Student: The target is large ribosomal subunit protein uL5 from Planctomycetota: MEKTTKPRLRKIYDEQVRSRLKNDFNLGNVMQIPRLKKITVNMGLGVEAKDKRHLAAHTDELSKITSQKPMLQHARKSAATFKLRQGDPVGLKVTLRGERMWYFLDKLVNVAIPRIRDFNGIKPGFDRRGNFTFGLTDQTIFPEVKIDKVTRQQGMDVCLTISGGSDDLSRAMLEGLGFPLKRKAQAKGKA

The starting nanobody, numbered sequentially along its chain, is: QVQLQESGGGLVQAGSSLRLACAATGSIDIAFVMGWYRQAPGKQRGMVAIIAIGGGTNYADSVKGRFTISRDNAKNTVYLQMNSLKPEDTATYYCHANVRPRDDESGQWYPYWGQGTQVTVSS

The two are predicted to dock like this:
């Protein structure tokens, strides 16, 4: 019998978004259609990573949020201003691919971001190659994070690596997947 | 300009049901999330239920299993079916929506609130 169903957003991408992008941008080659390659989630802990209890707590939080064990990140250089030495723990990173990537994206867009109270849109953070980065300030927007166990508020950066090489293509793909991006400012031209 | 129009509140006995509705009207490009918050006297306004444009729902723990949120994206309207009402559900219920207005040049998203509708549940 059947069978594992595709993640909801992957189905939408495959069935709706790809063809709309192909038509709207006159893409002649399927390899020109943008694809979501991976999602990287980064918690920059700085000096708080030295506190083993805070590190363990945030490791558990990020593991539950992503359903994947985080990798510990270490400082590459000493930074006296921040009281960091080369090799000190400074953060946590998770790289999501495949089905876990799509499930995380769906949770992010349909469950977590809607819980942000003072939400005024995700400011586009495109890198001129079509990759998109944005920040979240509070891990408690994810329901997997139990408020009574939170020791401190901790943000994270979410980076979406997208093939295609165009910010406009990636923007259109993300909007088609339901990302609440701020609309591009309209250029005021002379009539 | 975006406006939220609520309907459906009232006075009912414990165990009864009510259905709230809220329509967003005006120059709406996209309504990302719509839903309901409530505020009882002397308490802070808290989330009751919200629903994203993609259908994802969030409920306060106190209403799970009793309240059901739904939306009609074509009409920019959200509904809250409130079953098995308790006196503790007594509050002013505020419709909430996060909307990107079509006529706003900045392209930003703004929170909008209804004026509130009273729900009173007597024992």
């Amino acid at each position: 019998m059947e069978k594992t169903t595709k993640p909801r957003l992957r189905k939408i991408y495959d069935e709706q978004v790809r063809s709309r992008l192909k038509n709207d941008f006159n893409l002649g080659n399927v390899m020109q259609i943008p694809r979501l390659k991976k999602i990287t989630v980064n918690m920059g802990l700085g000096v708080e990573a030295k506190d083993k209890r805070h590190l363990a707590a945030h490791t558990d939080e990020l593991s539950k949020i992503t359903s994947q064990k985080p990798m510990l990140q270490h400082a590459r250089k000493s930074a006296a201003t921040f009281k960091l030495r080369q090799g000190d723990p400074v953060g946590l990173k998770v790289t999501l691919r495949g089905e876990r990537m799509w499930y995380f994206l769906d949770k992010l867009v349909n469950v977590a971001i809607p819980r942000i109270r003072d939400f005024n849109g995700i400011k586009p953070g495109f890198d001129r190659r079509g990759n998109f980065t944005f920040g979240l300030t509070d891990q408690t927007i994810f329901p997997e994070v139990k408020i009574d166990k939170v020791t401190r508020q901790q943000g994270m950066d979410v980076c979406l690596t997208i093939s295609g090489g165009s910010d406009d293509l990636s923007r259109a793909m993300l909007e088609g997947l339901g990302f609440p991006l701020k609309r591009k400012a309209q250029a005021k031209g002379k009539a | 300009q975006v406006q939220l129009q609520e309907s459906g509140g009232g006075l009912v006995q414990a165990g009864s049901s009510l259905r709230l509705a809220c329509a967003a009207t005006g120059s709406i490009d996209i309504a990302f999330v719509m839903g309901w918050y409530r505020q009882a006297p002397g308490k802070q306004r808290g989330m009751v239920a919200i629903i994203a444009i993609g259908g994802g729902t969030n409920y306060a723990d106190s209403v799970k299993g009793r309240f059901t949120i739904s939306r009609d994206n074509a009409k920019n309207t959200v509904y809250l079916q409130m079953n098995s009402l308790k006196p503790e559900d007594t509050a002013t219920y505020y419709c909430h929506a996060n909307v990107r207005p079509r006529d706003d040049e900045s392209g930003q998203w703004y929170p909008y609130w209804g004026q509130g509708t009273q729900v009173t549940v007597s024992s």

Tutor: Every structure and binding effect here is a prediction, and none is an experimental result.

Student: The first trial gives the binder valine in place of Gly54, isoleucine in place of Val99 and tyrosine in place of Trp109. What happens?

Tutor: The predicted effect is positive, and this becomes the working design. In CDR2, Gly54 only grazed the target, whereas valine packs against target Leu9. In CDR3, Tyr109 keeps tryptophan's hydrogen bonds to the backbone of target Asn120 and Leu181 but gives up Lys182. Position 99 makes no lasting contact either way. The new hydrophobic contact may help, though no mutation can be credited alone.

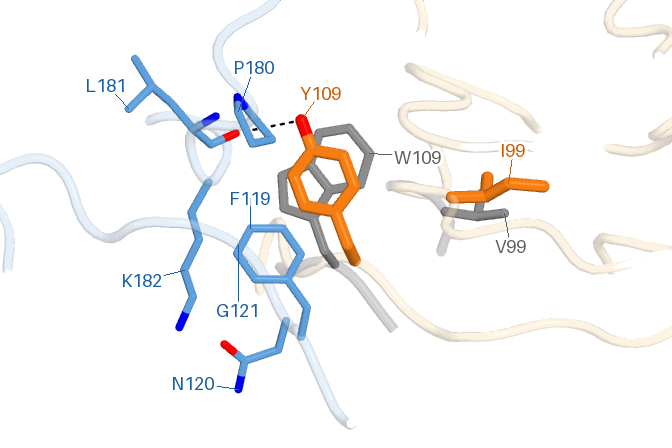
Tyrosine in place of Trp109 and isoleucine in place of Val99, with target Asn120, Pro180 and Leu181; old side chains are gray, new ones orange and target residues blue. Only one of the repeated predictions is pictured each time, with dashes for its possible hydrogen bonds; the text follows the consensus of the predictions, so the two can differ.

Student: What about tyrosine in place of Phe32, with asparagine in place of both Gly55 and Gly56?

Tutor: That ranks far worse. In CDR1, Phe32 lies against target Ile113, Pro114, Phe119 and Pro180. Tyrosine hydrogen-bonds to the backbone of target Val109 but leaves Pro114. Asn55 loses glycine's backbone bond to target Arg8, while Asn56 bonds to target Arg8 and Asp106. Perhaps the hydrophobic patch suits a hydroxyl poorly, or CDR2 needs its glycines.

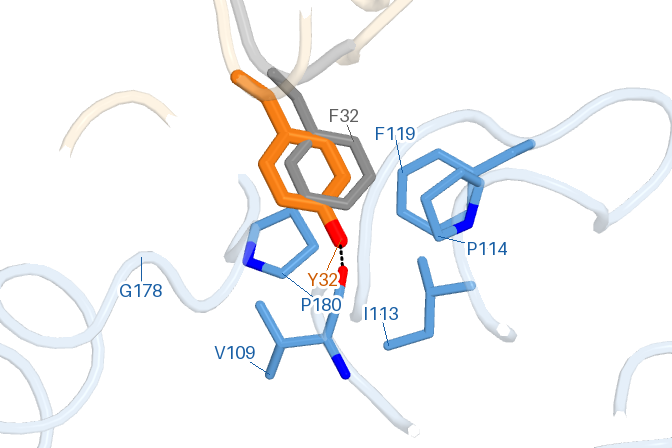
Tyrosine in place of Phe32, with target Val109, Ile113, Pro114 and Phe119.

Student: And glutamate in place of Gly56, tyrosine in place of Asp104 and glutamate in place of Gly107?

Tutor: The calculation strongly disfavors them. Glu56 gains a salt bridge with target Arg8, but CDR3 positions 104 and 107 both lose their backbone hydrogen bonds to target Arg183. Those losses may outweigh the new charge pair.

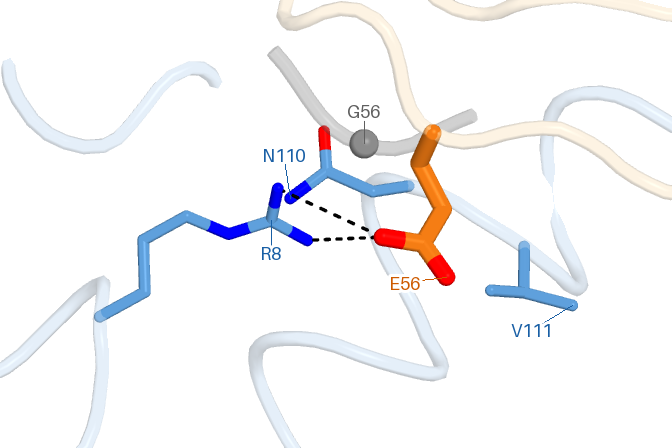
Glutamate in place of Gly56, with target Arg8, Asn110 and Val111.

Student: How do tyrosine in place of Arg100, glutamate in place of Asp104 and glutamine in place of Gly107 fare?

Tutor: They are computed to be very unfavorable. The binder's Arg100 forms a salt bridge with target Glu175 and a hydrogen bond to the backbone of target Leu181. Tyrosine keeps only the packing against target Arg183. Binder positions 101, 104 and 107 also lose their backbone bonds to that arginine, suggesting a loosened CDR3.

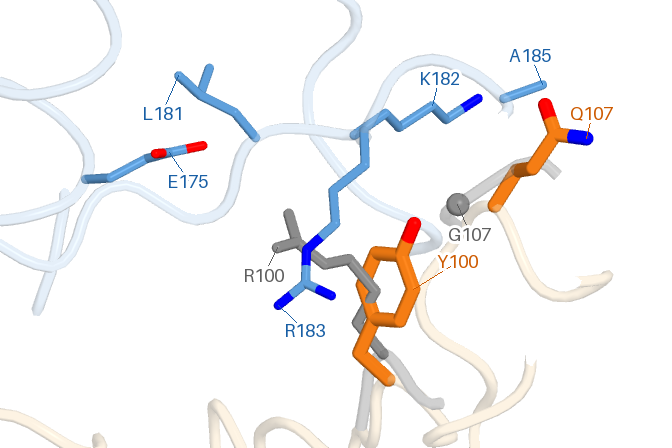
Tyrosine in place of Arg100 and glutamine in place of Gly107, with target Glu175, Arg183 and Ala185.

Student: What does aspartate in place of Gly107 do alone?

Tutor: Its predicted effect is negative. Aspartate retains the backbone bond to target Arg183, and binder Ser106 gains one. However, the binder's Asp104 loses its bond to that arginine, and Tyr109 its bond to target Leu181. I infer that a side chain here shifts the surrounding loop.

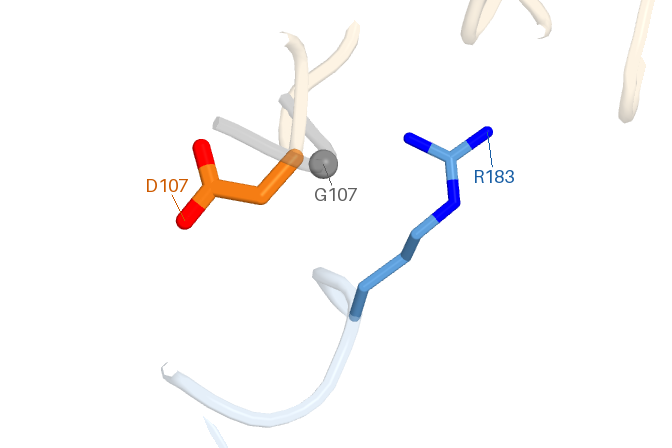
Aspartate in place of Gly107, with target Arg183.

Student: Next come leucine in place of Phe32, proline in place of Ala52 and phenylalanine in place of Tyr109.

Tutor: This variant ranks far worse, and its position on the target is too uncertain to read contacts. Each original residue touched the target, Ala52 at target Asn110. Losing an aromatic ring, constraining CDR2 or removing a hydroxyl could each matter.

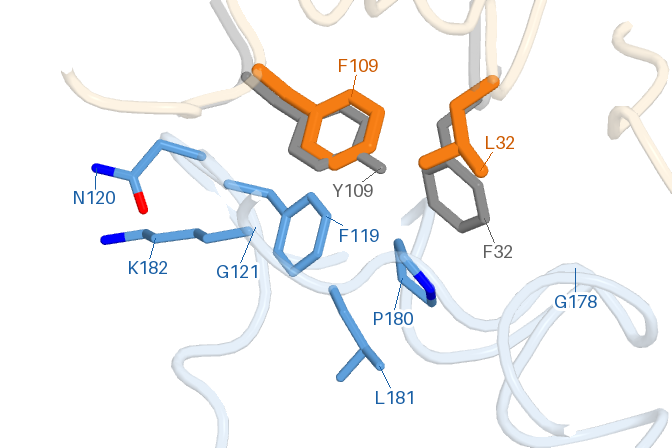
Phenylalanine in place of Tyr109 and leucine in place of Phe32, with target Phe119, Asn120 and Pro180.

Student: And leucine in place of Val33?

Tutor: The predicted effect is neutral, so Val33 stays. Both side chains rest against target Pro114 from CDR1, and the extra carbon finds no new partner.

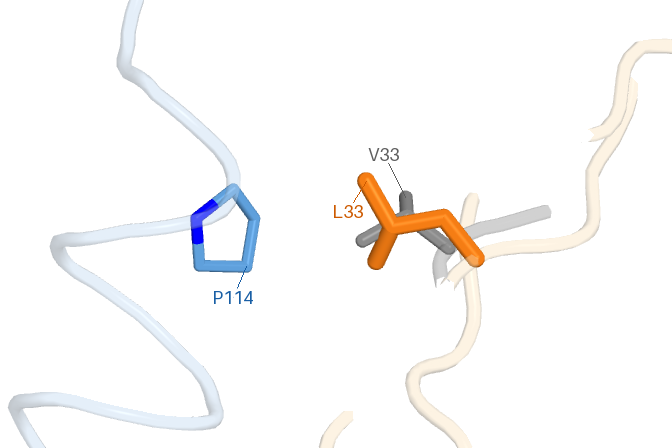
Leucine in place of Val33, with target Pro114.

Student: What about serine in place of Gly56?

Tutor: It is strongly disfavored by the calculation. Glycine's backbone hydrogen bond to target Asn110 gives way to simple packing, which hardly explains so large a drop. Glycine can adopt backbone angles that strain other residues, and this loop may need them. That would also fit the variants carrying asparagine or glutamate here.

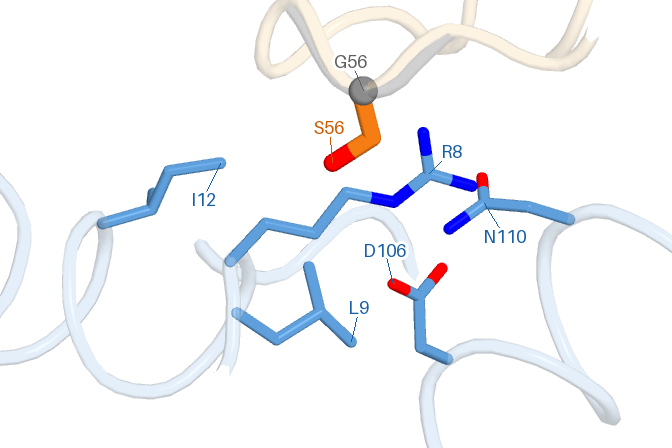
Serine in place of Gly56, with target Arg8 and Asn110 and the old binder overlaid on the new pose.

Student: Suppose we take alanine in place of Ile53, aspartate in place of Asn58 and proline in place of Asp104?

Tutor: The set is computed to be highly unfavorable. In CDR2, Asp58 turns a glancing contact with target Arg115 into a salt bridge, but Ala53 loses isoleucine's packing on target Gly178. Binder positions 101 and 104 lose their backbone bonds to target Arg183. Again, a new salt bridge fails to rescue a variant with a disturbed CDR3.

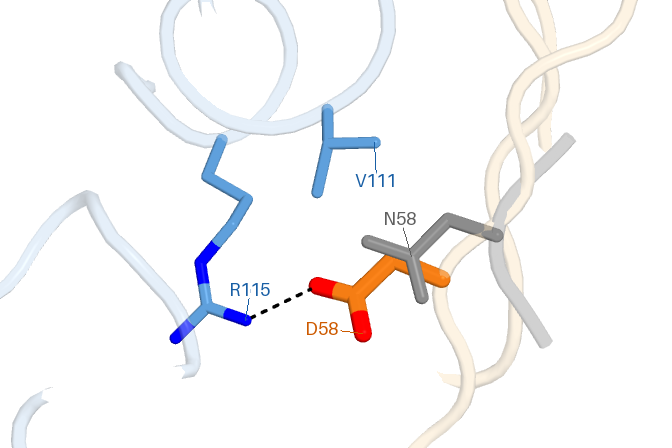
Aspartate in place of Asn58, with target Val111 and Arg115.

Student: What happens with just proline in place of Arg100?

Tutor: It ranks worse. The salt bridge to target Glu175 and the hydrogen bond to target Leu181 both disappear. Arginine's reach and charge seem useful despite the like charge of target Arg183 nearby, although proline's rigidity could contribute to the loss.

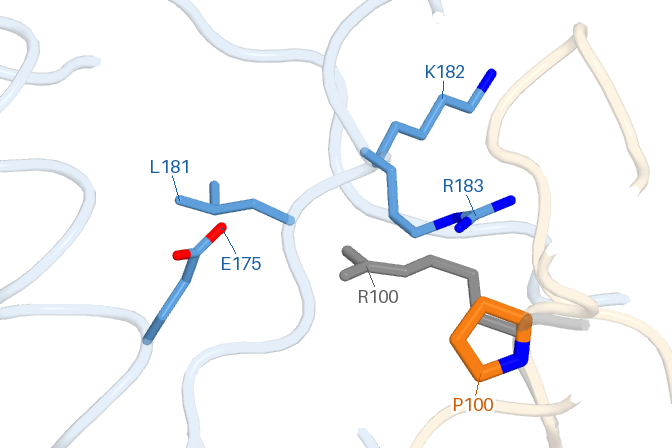
Proline in place of Arg100, with target Glu175, Leu181 and Arg183.

Student: And serine in place of Asp29, leucine in place of Phe32 and tyrosine in place of Gly107?

Tutor: The predicted effect is strongly negative, with no reliable binding arrangement. Serine cannot reproduce the salt bridge from CDR1's Asp29 to target Arg183, leucine offers less surface than Phe32, and tyrosine adds bulk where glycine had none. Their shares cannot be separated.

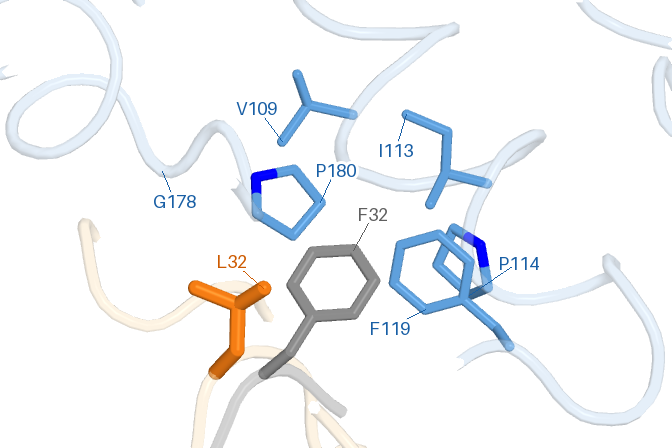
Leucine in place of Phe32, with target Ile113, Pro114, Phe119 and Pro180.

Student: How about threonine in place of Gly56, alanine in place of Arg100 and aspartate in place of Arg102?

Tutor: Together they rank far worse. Thr56 hydrogen-bonds to target Arg8, but Ala100 cannot reach target Glu175 or Leu181. Position 102 in CDR3 goes from brushing target Arg183 to no stable contact. Substitutions at 56 and 100 have each been costly alone, so they are the likelier causes.

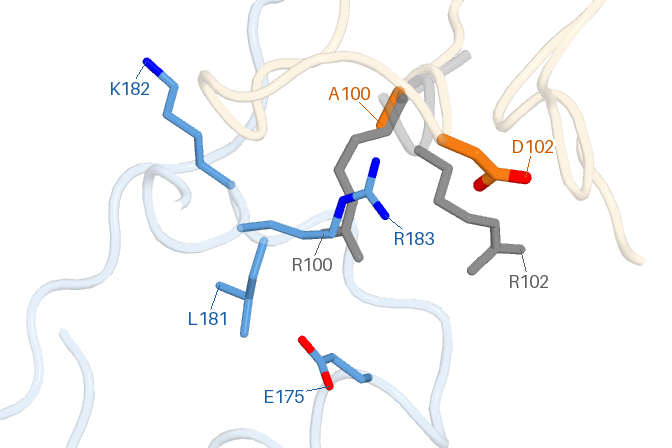
Alanine in place of Arg100 and aspartate in place of Arg102, with target Glu175 and Arg183.

Student: What does threonine in place of Ala52 do?

Tutor: The calculation favors it, and it joins the working design. Threonine keeps alanine's packing against target Asn110 and adds a hydrogen bond, plausibly through its hydroxyl. Binder Val54 also reaches target Leu177. The binder's Gly56 loses its bond to target Asn110, so that bond alone probably does not explain the preference for glycine.

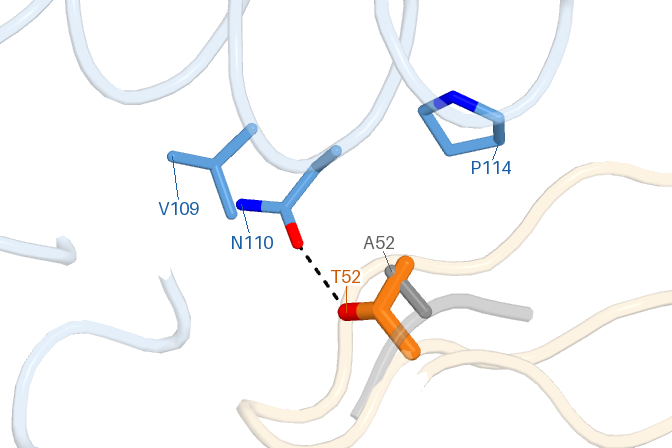
Threonine in place of Ala52, with target Val109, Asn110 and Pro114.

Student: And histidine in place of Gln108?

Tutor: It ranks about level with the working design, which keeps Gln108. Either polar side chain lies against target Asn120 and Lys182 from CDR3, so the ring seems to add little.

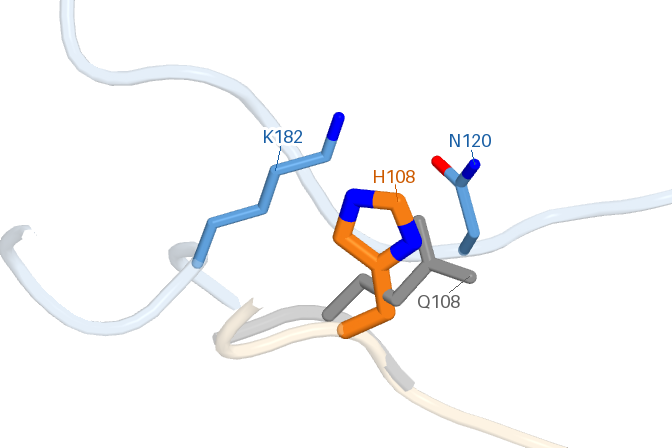
Histidine in place of Gln108, with target Asn120 and Lys182.

Student: What about arginine in place of Ile53, glutamine in place of Asn58 and leucine in place of Arg102?

Tutor: The computed effect is essentially neutral, and none is kept. Arg53 and Gln58 gain hydrogen bonds to the backbone of target Phe179 and Asn110, respectively, and Leu102's backbone bonds to target Arg183. Meanwhile, binder Asp29 loses its salt bridge and Tyr109 its bond to target Leu181. Gains and losses may cancel.

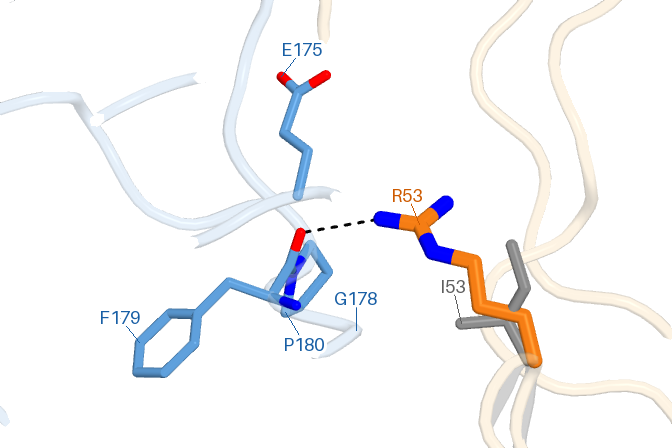
Arginine in place of Ile53, with target Gly178 and Phe179.

Student: And aspartate in place of Arg102 by itself?

Tutor: The ranking hardly moves, so Arg102 remains. Reversing the charge near target Arg183 might sound attractive, but both residues merely skim it. This suggests that Asp102 was not the main problem in the earlier combination.

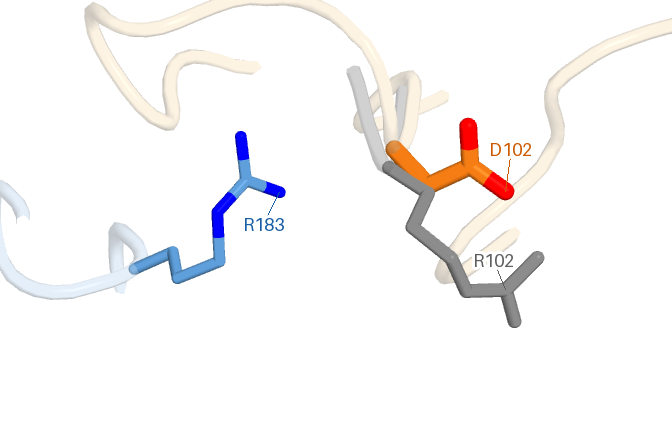
Aspartate in place of Arg102, with target Arg183.

Student: How do leucine in place of Phe32, asparagine in place of Gly55 and lysine in place of Tyr109 fare?

Tutor: They are heavily disfavored, and the prediction cannot place the binder with confidence. Gone are the rings that met target Pro180 and the glycine that bonded to target Arg8. Every variant with Leu32 has had an uncertain pose, which casts suspicion on it, though it never appears alone.

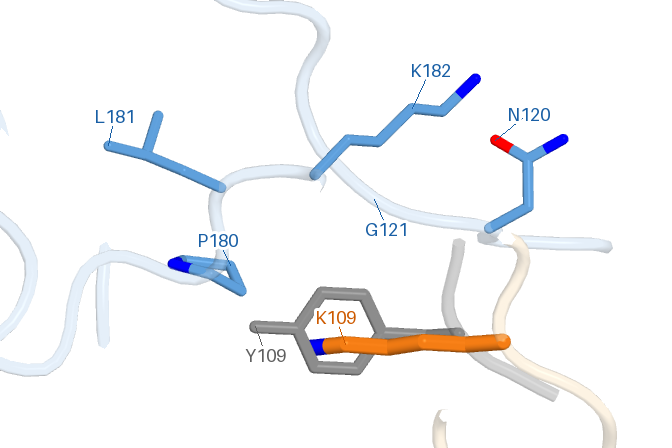
Lysine in place of Tyr109, with target Asn120, Pro180 and Leu181, the variant overlaid on the earlier design's pose.

Student: And tyrosine in place of Glu105, aspartate in place of Gly107 and leucine in place of Gln108?

Tutor: That combination ranks far worse. Leu108 preserves glutamine's packing on target Asn120 and Lys182, while Tyr105 loses glutamate's faint contact with target Arg183. Binder positions 104 and 107 lose their backbone bonds to that arginine, although Ser106 gains one. Asp107 was unfavorable alone and probably contributes.

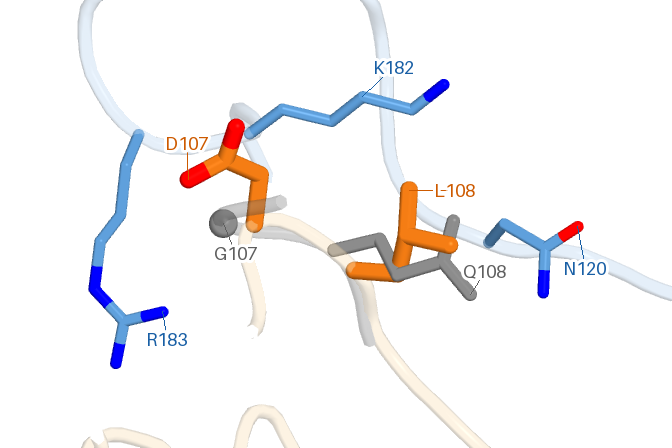
Leucine in place of Gln108 and aspartate in place of Gly107, with target Asn120, Lys182 and Arg183.

Student: Which design comes out best overall?

Tutor: The one carrying Thr52, Val54, Ile99 and Tyr109. It ranks far better than the start and has a confidently predicted interface: QVQLQESGGGLVQAGSSLRLACAATGSIDIAFVMGWYRQAPGKQRGMVAIITIVGGTNYADSVKGRFTISRDNAKNTVYLQMNSLKPEDTATYYCHANIRPRDDESGQYYPYWGQGTQVTVSS

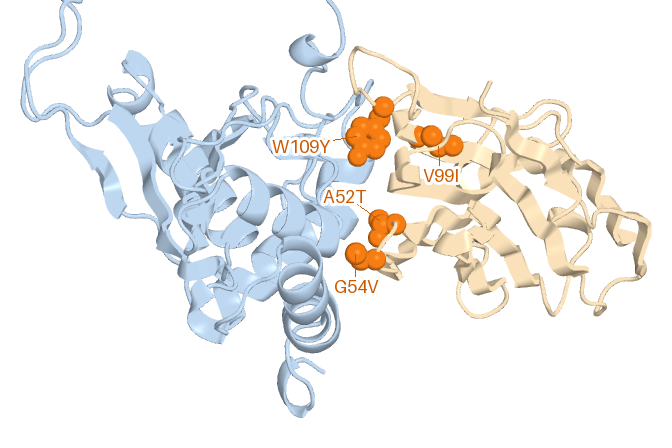
The whole final complex, with the target pale blue, the binder pale orange and side chains that differ from the start as orange spheres.

Student: So what does this target want from a binder?

Tutor: The predictions favor aromatic residues at binder positions 32 and 109: phenylalanine against target Ile113, Pro114, Phe119 and Pro180, and tyrosine along target Asn120, Gly121, Pro180 and Leu181. In CDR2, they favor a small hydrogen-bonding threonine at 52 for target Asn110 and glycine at 56. Hydrophobic Val54 appears to suit target Leu9, Ile12 and Leu177. In CDR3, they favor Arg100 for target Glu175, and a loop whose backbone bonds to target Arg183 through positions 101, 104 and 107, with glycine at 107.

Binder positions 33, 102 and 108 tolerate the single substitutions tried. The predictions argue against replacing Gly56, Gly107 or Arg100, and against buying a new salt bridge at the expense of CDR3's backbone bonds.